# Substitutions in an antibody Fv against a Shewanella Cro/CI regulator

The target was a Cro/CI family transcriptional regulator from Shewanella.

Target sequence: MKTQDAINHFGGDDKAGRKTLAQTLHISQASVSQWGENVPRLQALLLEKITNGALKANDPLLVQLQLNHAA

Starting design: VH: QVQLVESGPEMRKPGESLKISCKTSGYTFTNAYIAWVRQLPGKGLQWMGIIDPLDSEIRYHPSVQGHVTMSTDSSLTTAYLQWSSLKASDTGIYYCARFDVDSNYDDEWASWGQGTLVTVSS VL: DIQLTQSPDSLAVSLGERATINCKSSQSLAGNPVLFLYMAWYQHKSGQPPKLLFFWVSIRQSGVSDRFSGSGSGTDFTLTIDNLQAEDVALYYCQHFSYGSLNFGQGTKLEIK

A model of the two together, with the target as the first chain:
Amino acid sequence: MKTQDAINHFGGDDKAGRKTLAQTLHISQASVSQWGENVPRLQALLLEKITNGALKANDPLLVQLQLNHAA
Amino acid sequence: QVQLVESGPEMRKPGESLKISCKTSGYTFTNAYIAWVRQLPGKGLQWMGIIDPLDSEIRYHPSVQGHVTMSTDSSLTTAYLQWSSLKASDTGIYYCARFDVDSNYDDEWASWGQGTLVTVSS
Amino acid sequence: DIQLTQSPDSLAVSLGERATINCKSSQSLAGNPVLFLYMAWYQHKSGQPPKLLFFWVSIRQSGVSDRFSGSGSGTDFTLTIDNLQAEDVALYYCQHFSYGSLNFGQGTKLEIK
């Protein structure tokens, strides 16, 4: 998952997108600002789950997470 | 291999100052959060605060806000917990913990120091 | 801010039997997948640091026995220990993570009957 694709999904500009990502993921904004070209693995998995596949991590661990239903 | 090594046991009197340390290794220090978690006598685990070493942003639990200070030294890859004036009720075990919510899965999501026993008595 | 209540406070279970520990959040997390997934379980033995068992409700940490399982639904989260062994005697905690809130449950003491 490209960091820029995640930013674009959550905001109209990069500053708003990073702020919304940090709020959505319940992490510090400094953490999001440190992401390189790719979203870190665990955050990419979480983003694929919460976007219902609109953002793709393409990670086999996601199958295990799909067994955990938010009821 | 991620390691958090805390400073040794401390004995103090009420009103004295204390600074304990958590030396980290095996990861890039600014890539994970450091939290302090205490266990007071007869109590469970209670979080005290969390710091992002990247920008030194700190969030304290309200029960310790204004009583303790958290800090880091990135050149030493070390986190600190400090009291300017200890109370007898501060007696307990103090853990540092690393939370790497941004990990690439090869790192543990959470890793813990061995704990520092702090005893505050007259 | 998510408060956690564990039940029971203590339990005694015979060797080889199943132990079940519950953790209840102060509000339903079903409508927020991020907050729902930020649940972890720890084992804490006297004289040792806490040991991570599960993160994200049910993701087993490397080195944790397959006798342990974690699950959750809405406000209710469960740690299950099958085929209980003497080495499983410990305090167990659920924990919810958010930057600015890392609340633990009050703990559950597990003993051998």

Nothing was measured in a laboratory: every structure and outcome was a computational prediction.

## VH valine 101 to tyrosine and VL tyrosine 38 to leucine

VH Val101 (numbering each chain sequentially) lay against target Ile27, its backbone hydrogen-bonded to Gln43. VL Tyr38 bonded to the backbone of target Leu25 and touched Leu25, His26 and Leu46. The variant ranked lower than the starting design. It could not be placed reliably on the target, and the two substitutions' effects could not be separated.

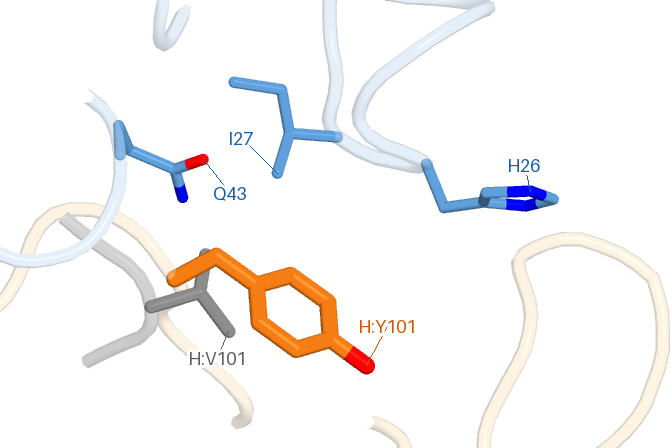
VH valine 101 to tyrosine, with the old side chain gray, the new one orange, and target His26, Ile27 and Gln43 blue. These views use one predicted model apiece and draw its polar contacts as dashes; the text counts only contacts that most of the models share.

## VL phenylalanine 36 to valine

VL Phe36 rested against target His69. The calculation disfavored valine and gave no dependable binding geometry. A short, branched side chain probably could not replace the ring's reach and flat surface.

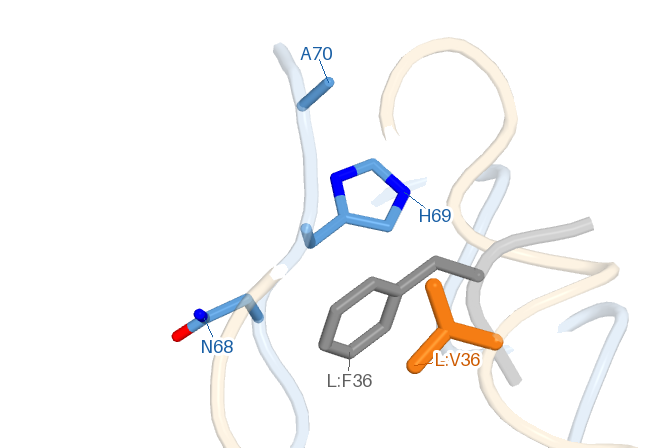
VL phenylalanine 36 to valine, with target Asn68, His69 and Ala70.

## VL leucine 35 to asparagine and serine 58 to aspartate

VL Leu35 touched target His26, while VL Ser58 hydrogen-bonded to target Asn68. By the model, this variant was far less likely to bind, and its placement was uncertain. Lost nonpolar contact or a poorly accommodated charge could have been responsible.

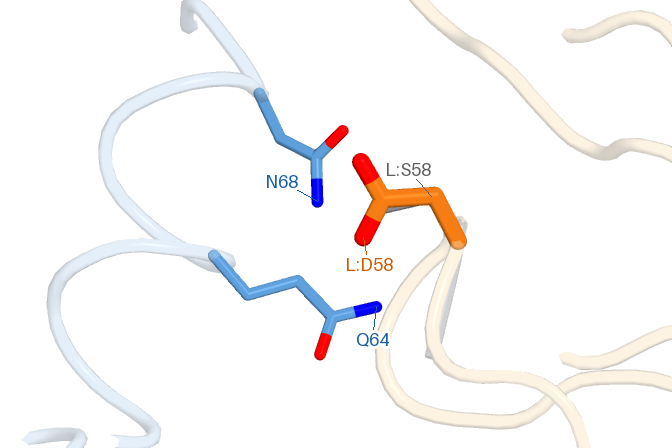
VL serine 58 to aspartate, overlaid on the earlier pose, with target Gln64 and Asn68.

## VL phenylalanine 55 to isoleucine

VL Phe55, a framework residue, contacted target Leu42. Isoleucine ranked lower and yielded no trustworthy complex. The broad aromatic face may have covered that leucine better.

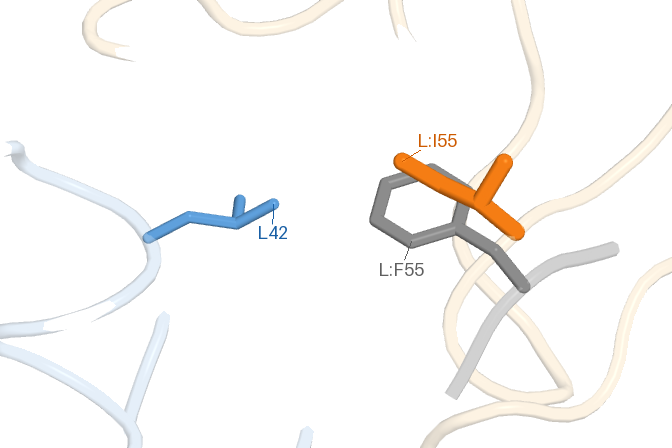
VL phenylalanine 55 to isoleucine, with target Leu42.

## VL tyrosine 38 to phenylalanine

VL Tyr38 sat among target Leu25, His26 and Leu46, hydrogen-bonded to the Leu25 backbone. Removing only its hydroxyl was strongly disfavored by the calculation. No reliable pose emerged, suggesting that the bond helped locate the light chain on this largely nonpolar patch.

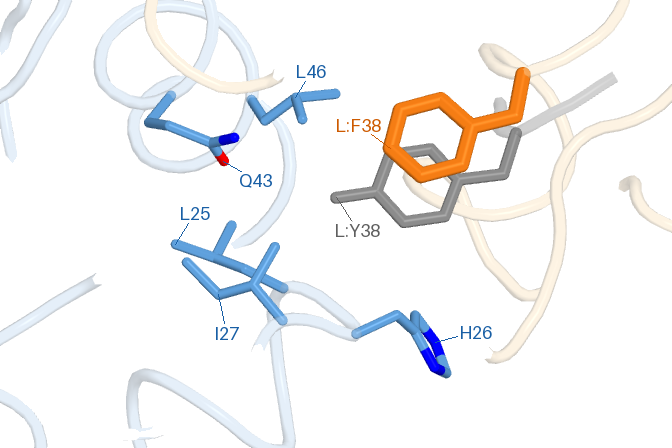
VL tyrosine 38 to phenylalanine, with target Leu25, His26, Ile27, Gln43 and Leu46.

## VL isoleucine 59 to leucine

VL Ile59 met target Leu61, Gln64 and Leu65. The leucine variant ranked higher and became the current lead. VL Leu59 kept both target leucines but lost Gln64, and VL Val34 lost target His26. These contacts did not explain the gain.

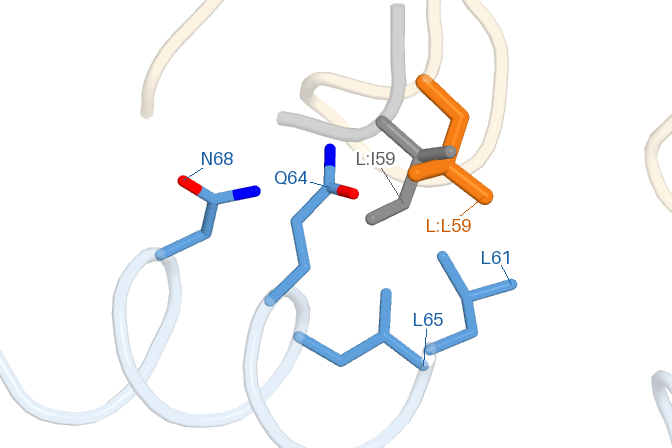
VL isoleucine 59 to leucine, with target Leu61, Gln64, Leu65 and Asn68.

## VL leucine 35 to isoleucine and leucine 59 to serine

In the current lead, VL Leu35 touched target His26, and VL Leu59 touched target Leu61 and Leu65. The variant ranked far lower, with no dependable placement. Small, polar serine plausibly suited the two target leucines poorly, although altered branching at VL position 35 may also have mattered.

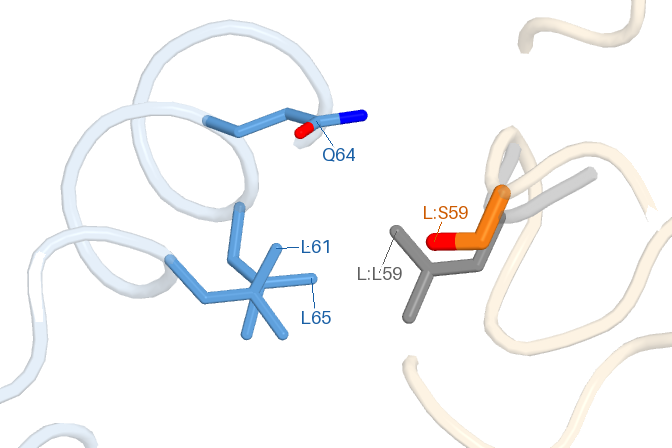
VL leucine 59 to serine, overlaid on the earlier pose, with target Leu61, Gln64 and Leu65.

## VH tyrosine 33 to glutamate and VL valine 34 to isoleucine

VH Tyr33 lay against target Ser28 and hydrogen-bonded to it and Ser31. VL Val34 contacted target Leu25, Leu46 and Ile50. The model judged the variant less likely to bind than the current lead. VL Ile34 additionally reached target Thr24 and His26, but VH Glu33 found no lasting partner, and VH Asn31 lost its bond to target Gln34. The lost bonds may have outweighed the added packing.

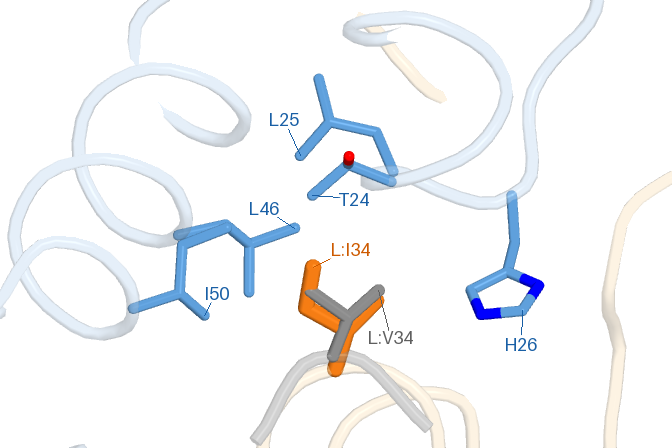
VL valine 34 to isoleucine, with target Thr24, Leu25, His26, Leu46 and Ile50.

## VH valine 101 to arginine and VL tryptophan 56 to leucine

VH Val101 contacted target Ile27 and Gln43, while VL Trp56 covered target Leu42, Leu45, Leu46 and Leu65. This variant ranked far higher and became the current lead, retaining VL Leu59.

VH Arg101 preserved valine's contacts and added packing and a hydrogen bond with target Ser31. Arginine's hydrocarbon stem and polar tip plausibly suited this mixed surface. VL Leu56 kept the target leucines except Leu65. The pose shifted: VH Thr30 gained bonds to target Gln34, while VH Tyr33 left target Ser28. Neither substitution could be credited alone.

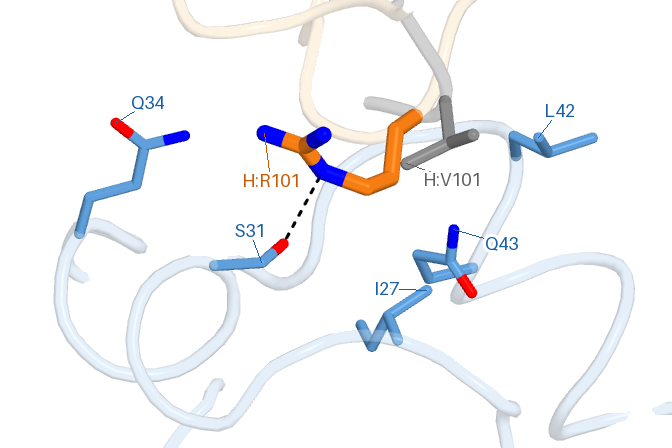
VH valine 101 to arginine, with target Ile27, Ser31, Gln34, Leu42 and Gln43.

## VH aspartate 102 to tyrosine and VL tyrosine 38 to leucine

VH Asp102 hydrogen-bonded to target Ser31, Gln34 and Trp35 and rested against Trp35 and Pro40. VL Tyr38 touched target Leu46. The calculation strongly disfavored the pair. In a shifted pose, VH Tyr102 met only target Gln43, and VL Leu38 made no persistent contact. Dismantling the carboxylate's bonding network was a likely cost, though not an isolated one.

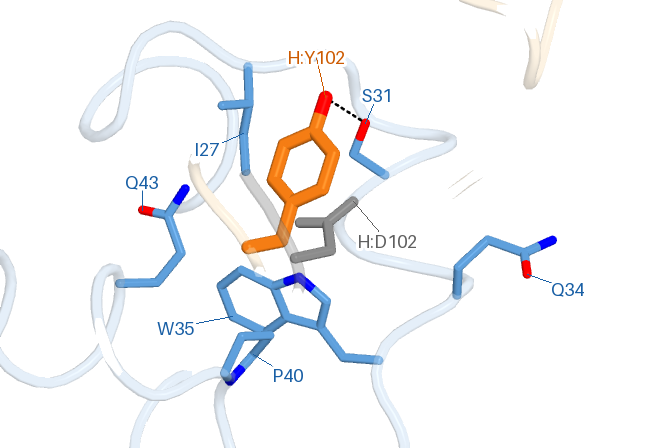
VH aspartate 102 to tyrosine, with target Ser31, Gln34, Trp35, Pro40 and Gln43.

## VH leucine 54 to proline

VH Leu54 lay across target Ala30, Ser31 and Gln34. With proline, predicted binding became far less likely. The new residue only grazed Ala30 and Gln34, and VH Thr30, Asn31 and Asp102 lost bonds to target Gln34. Proline's short reach and constrained backbone probably disturbed the neighboring loops' fit.

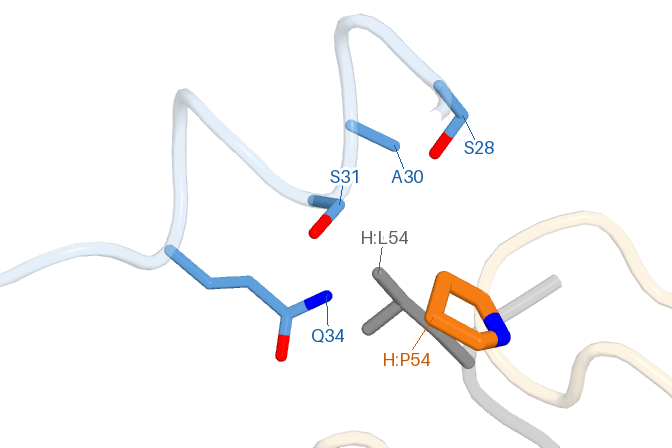
VH leucine 54 to proline, with target Ser28, Ala30, Ser31 and Gln34.

## VL leucine 59 to phenylalanine and tyrosine 99 to glycine

VL Leu59 touched target Leu65, and VL Tyr99 touched target His26. The variant ranked far below the current lead. VL Phe59 reached target Leu61, Gln64 and Leu65, but VL Gly99 scarcely met His26. The pose moved, and VH Arg101 lost target Ile27. Either the added bulk or the missing tyrosine could have unseated the heavy chain.

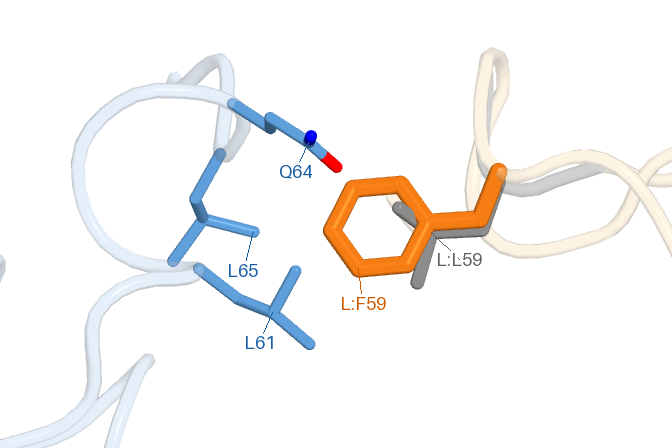
VL leucine 59 to phenylalanine, the old binder overlaid on the new pose, with target Leu61, Gln64 and Leu65.

## VL asparagine 32 to aspartate and leucine 59 to isoleucine

VL Asn32 only brushed target His26, while VL Leu59 contacted target Leu65. Favored by the calculation, this variant became the current lead. VL Asp32 pressed against target His26 and hydrogen-bonded to it, as suits a carboxylate beside an imidazole. The restored VL Ile59 touched target Leu61, Gln64 and Leu65. Leucine's earlier advantage over isoleucine pointed toward aspartate as the source of the gain, but the pose had since changed, leaving the credit unresolved.

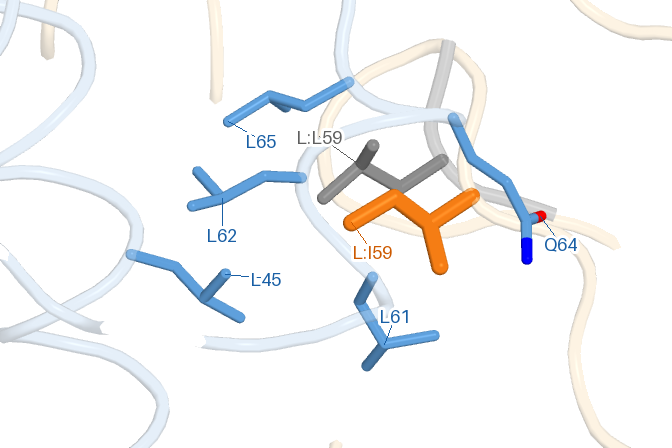
VL leucine 59 to isoleucine, with target Leu45, Leu61, Leu62, Gln64 and Leu65.

## VH aspartate 55 to asparagine and tyrosine 105 to serine

VH Asp55 and Tyr105 made only glancing contact with target Ser28 and Arg41, respectively. The variant ranked about level with the current lead and was not kept. Both replacements remained marginal contacts, suggesting that little depended on these side chains.

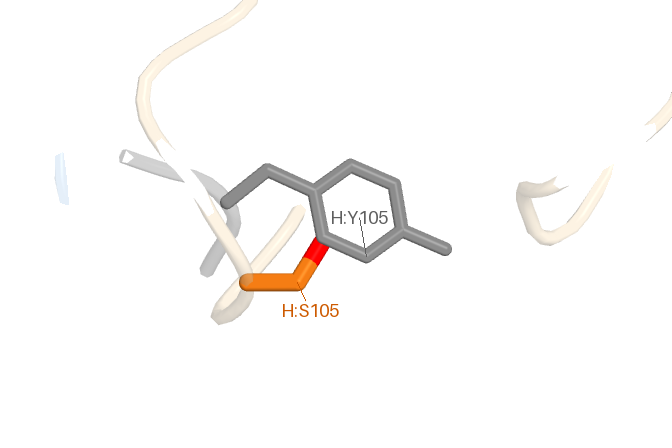
VH tyrosine 105 to serine, with no target residue close enough to draw.

## VH tyrosine 105 to serine alone

VH Tyr105 still skimmed target Arg41. Substituting it alone left the ranking essentially unchanged, and the current lead stood. VH Ser105 had no consistent partner, while VL Tyr99 gained contact with target Ile27. The ring at VH position 105 appeared dispensable.

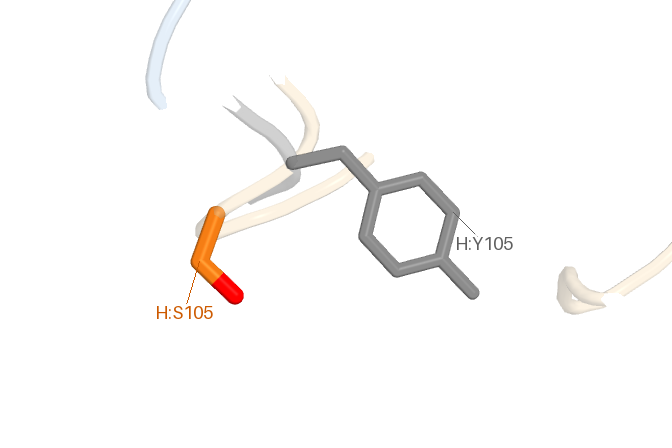
VH tyrosine 105 to serine, with no target residue within drawing range.

## The final design and what the predictions favored

The best design carried VH valine 101 to arginine, VL asparagine 32 to aspartate and VL tryptophan 56 to leucine, with VL position 59 back at isoleucine. It ranked far higher than the start, and its interface was predicted with confidence.

Final design: VH: QVQLVESGPEMRKPGESLKISCKTSGYTFTNAYIAWVRQLPGKGLQWMGIIDPLDSEIRYHPSVQGHVTMSTDSSLTTAYLQWSSLKASDTGIYYCARFDRDSNYDDEWASWGQGTLVTVSS VL: DIQLTQSPDSLAVSLGERATINCKSSQSLAGDPVLFLYMAWYQHKSGQPPKLLFFLVSIRQSGVSDRFSGSGSGTDFTLTIDNLQAEDVALYYCQHFSYGSLNFGQGTKLEIK

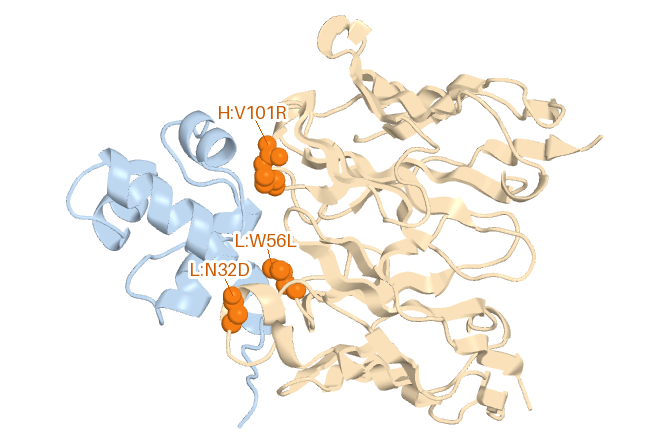
The final complex, with the target pale blue, the binder pale orange and side chains differing from the start as orange spheres.

Around target Ile27, Ser31, Gln34 and Trp35, the predictions favored hydrogen bonding supported by nonpolar packing: a long donor at VH Arg101, a compact acceptor at VH Asp102 and an aliphatic side chain at VH Leu54. Around target Leu25 and His26, they favored the hydroxyl of VL Tyr38 and, less certainly, the carboxylate of VL Asp32.

Along the target's leucine-rich helices and tail, the preferred designs offered aromatic rings at VL positions 36 and 55, leucine at VL 56 (tested only alongside VH Arg101), and leucine or isoleucine at VL 59. VH positions 55 and 105 tolerated the changes tried.

The calculation disfavored proline at VH 54, removal of the VL Tyr38 hydroxyl and smaller branched residues at VL 36 or 55. Paired substitutions also cautioned against tyrosine at VH 102, glycine at VL 99, and serine or phenylalanine at VL 59. Extra packing at one site was not favored when heavy-chain hydrogen bonds were lost without replacement.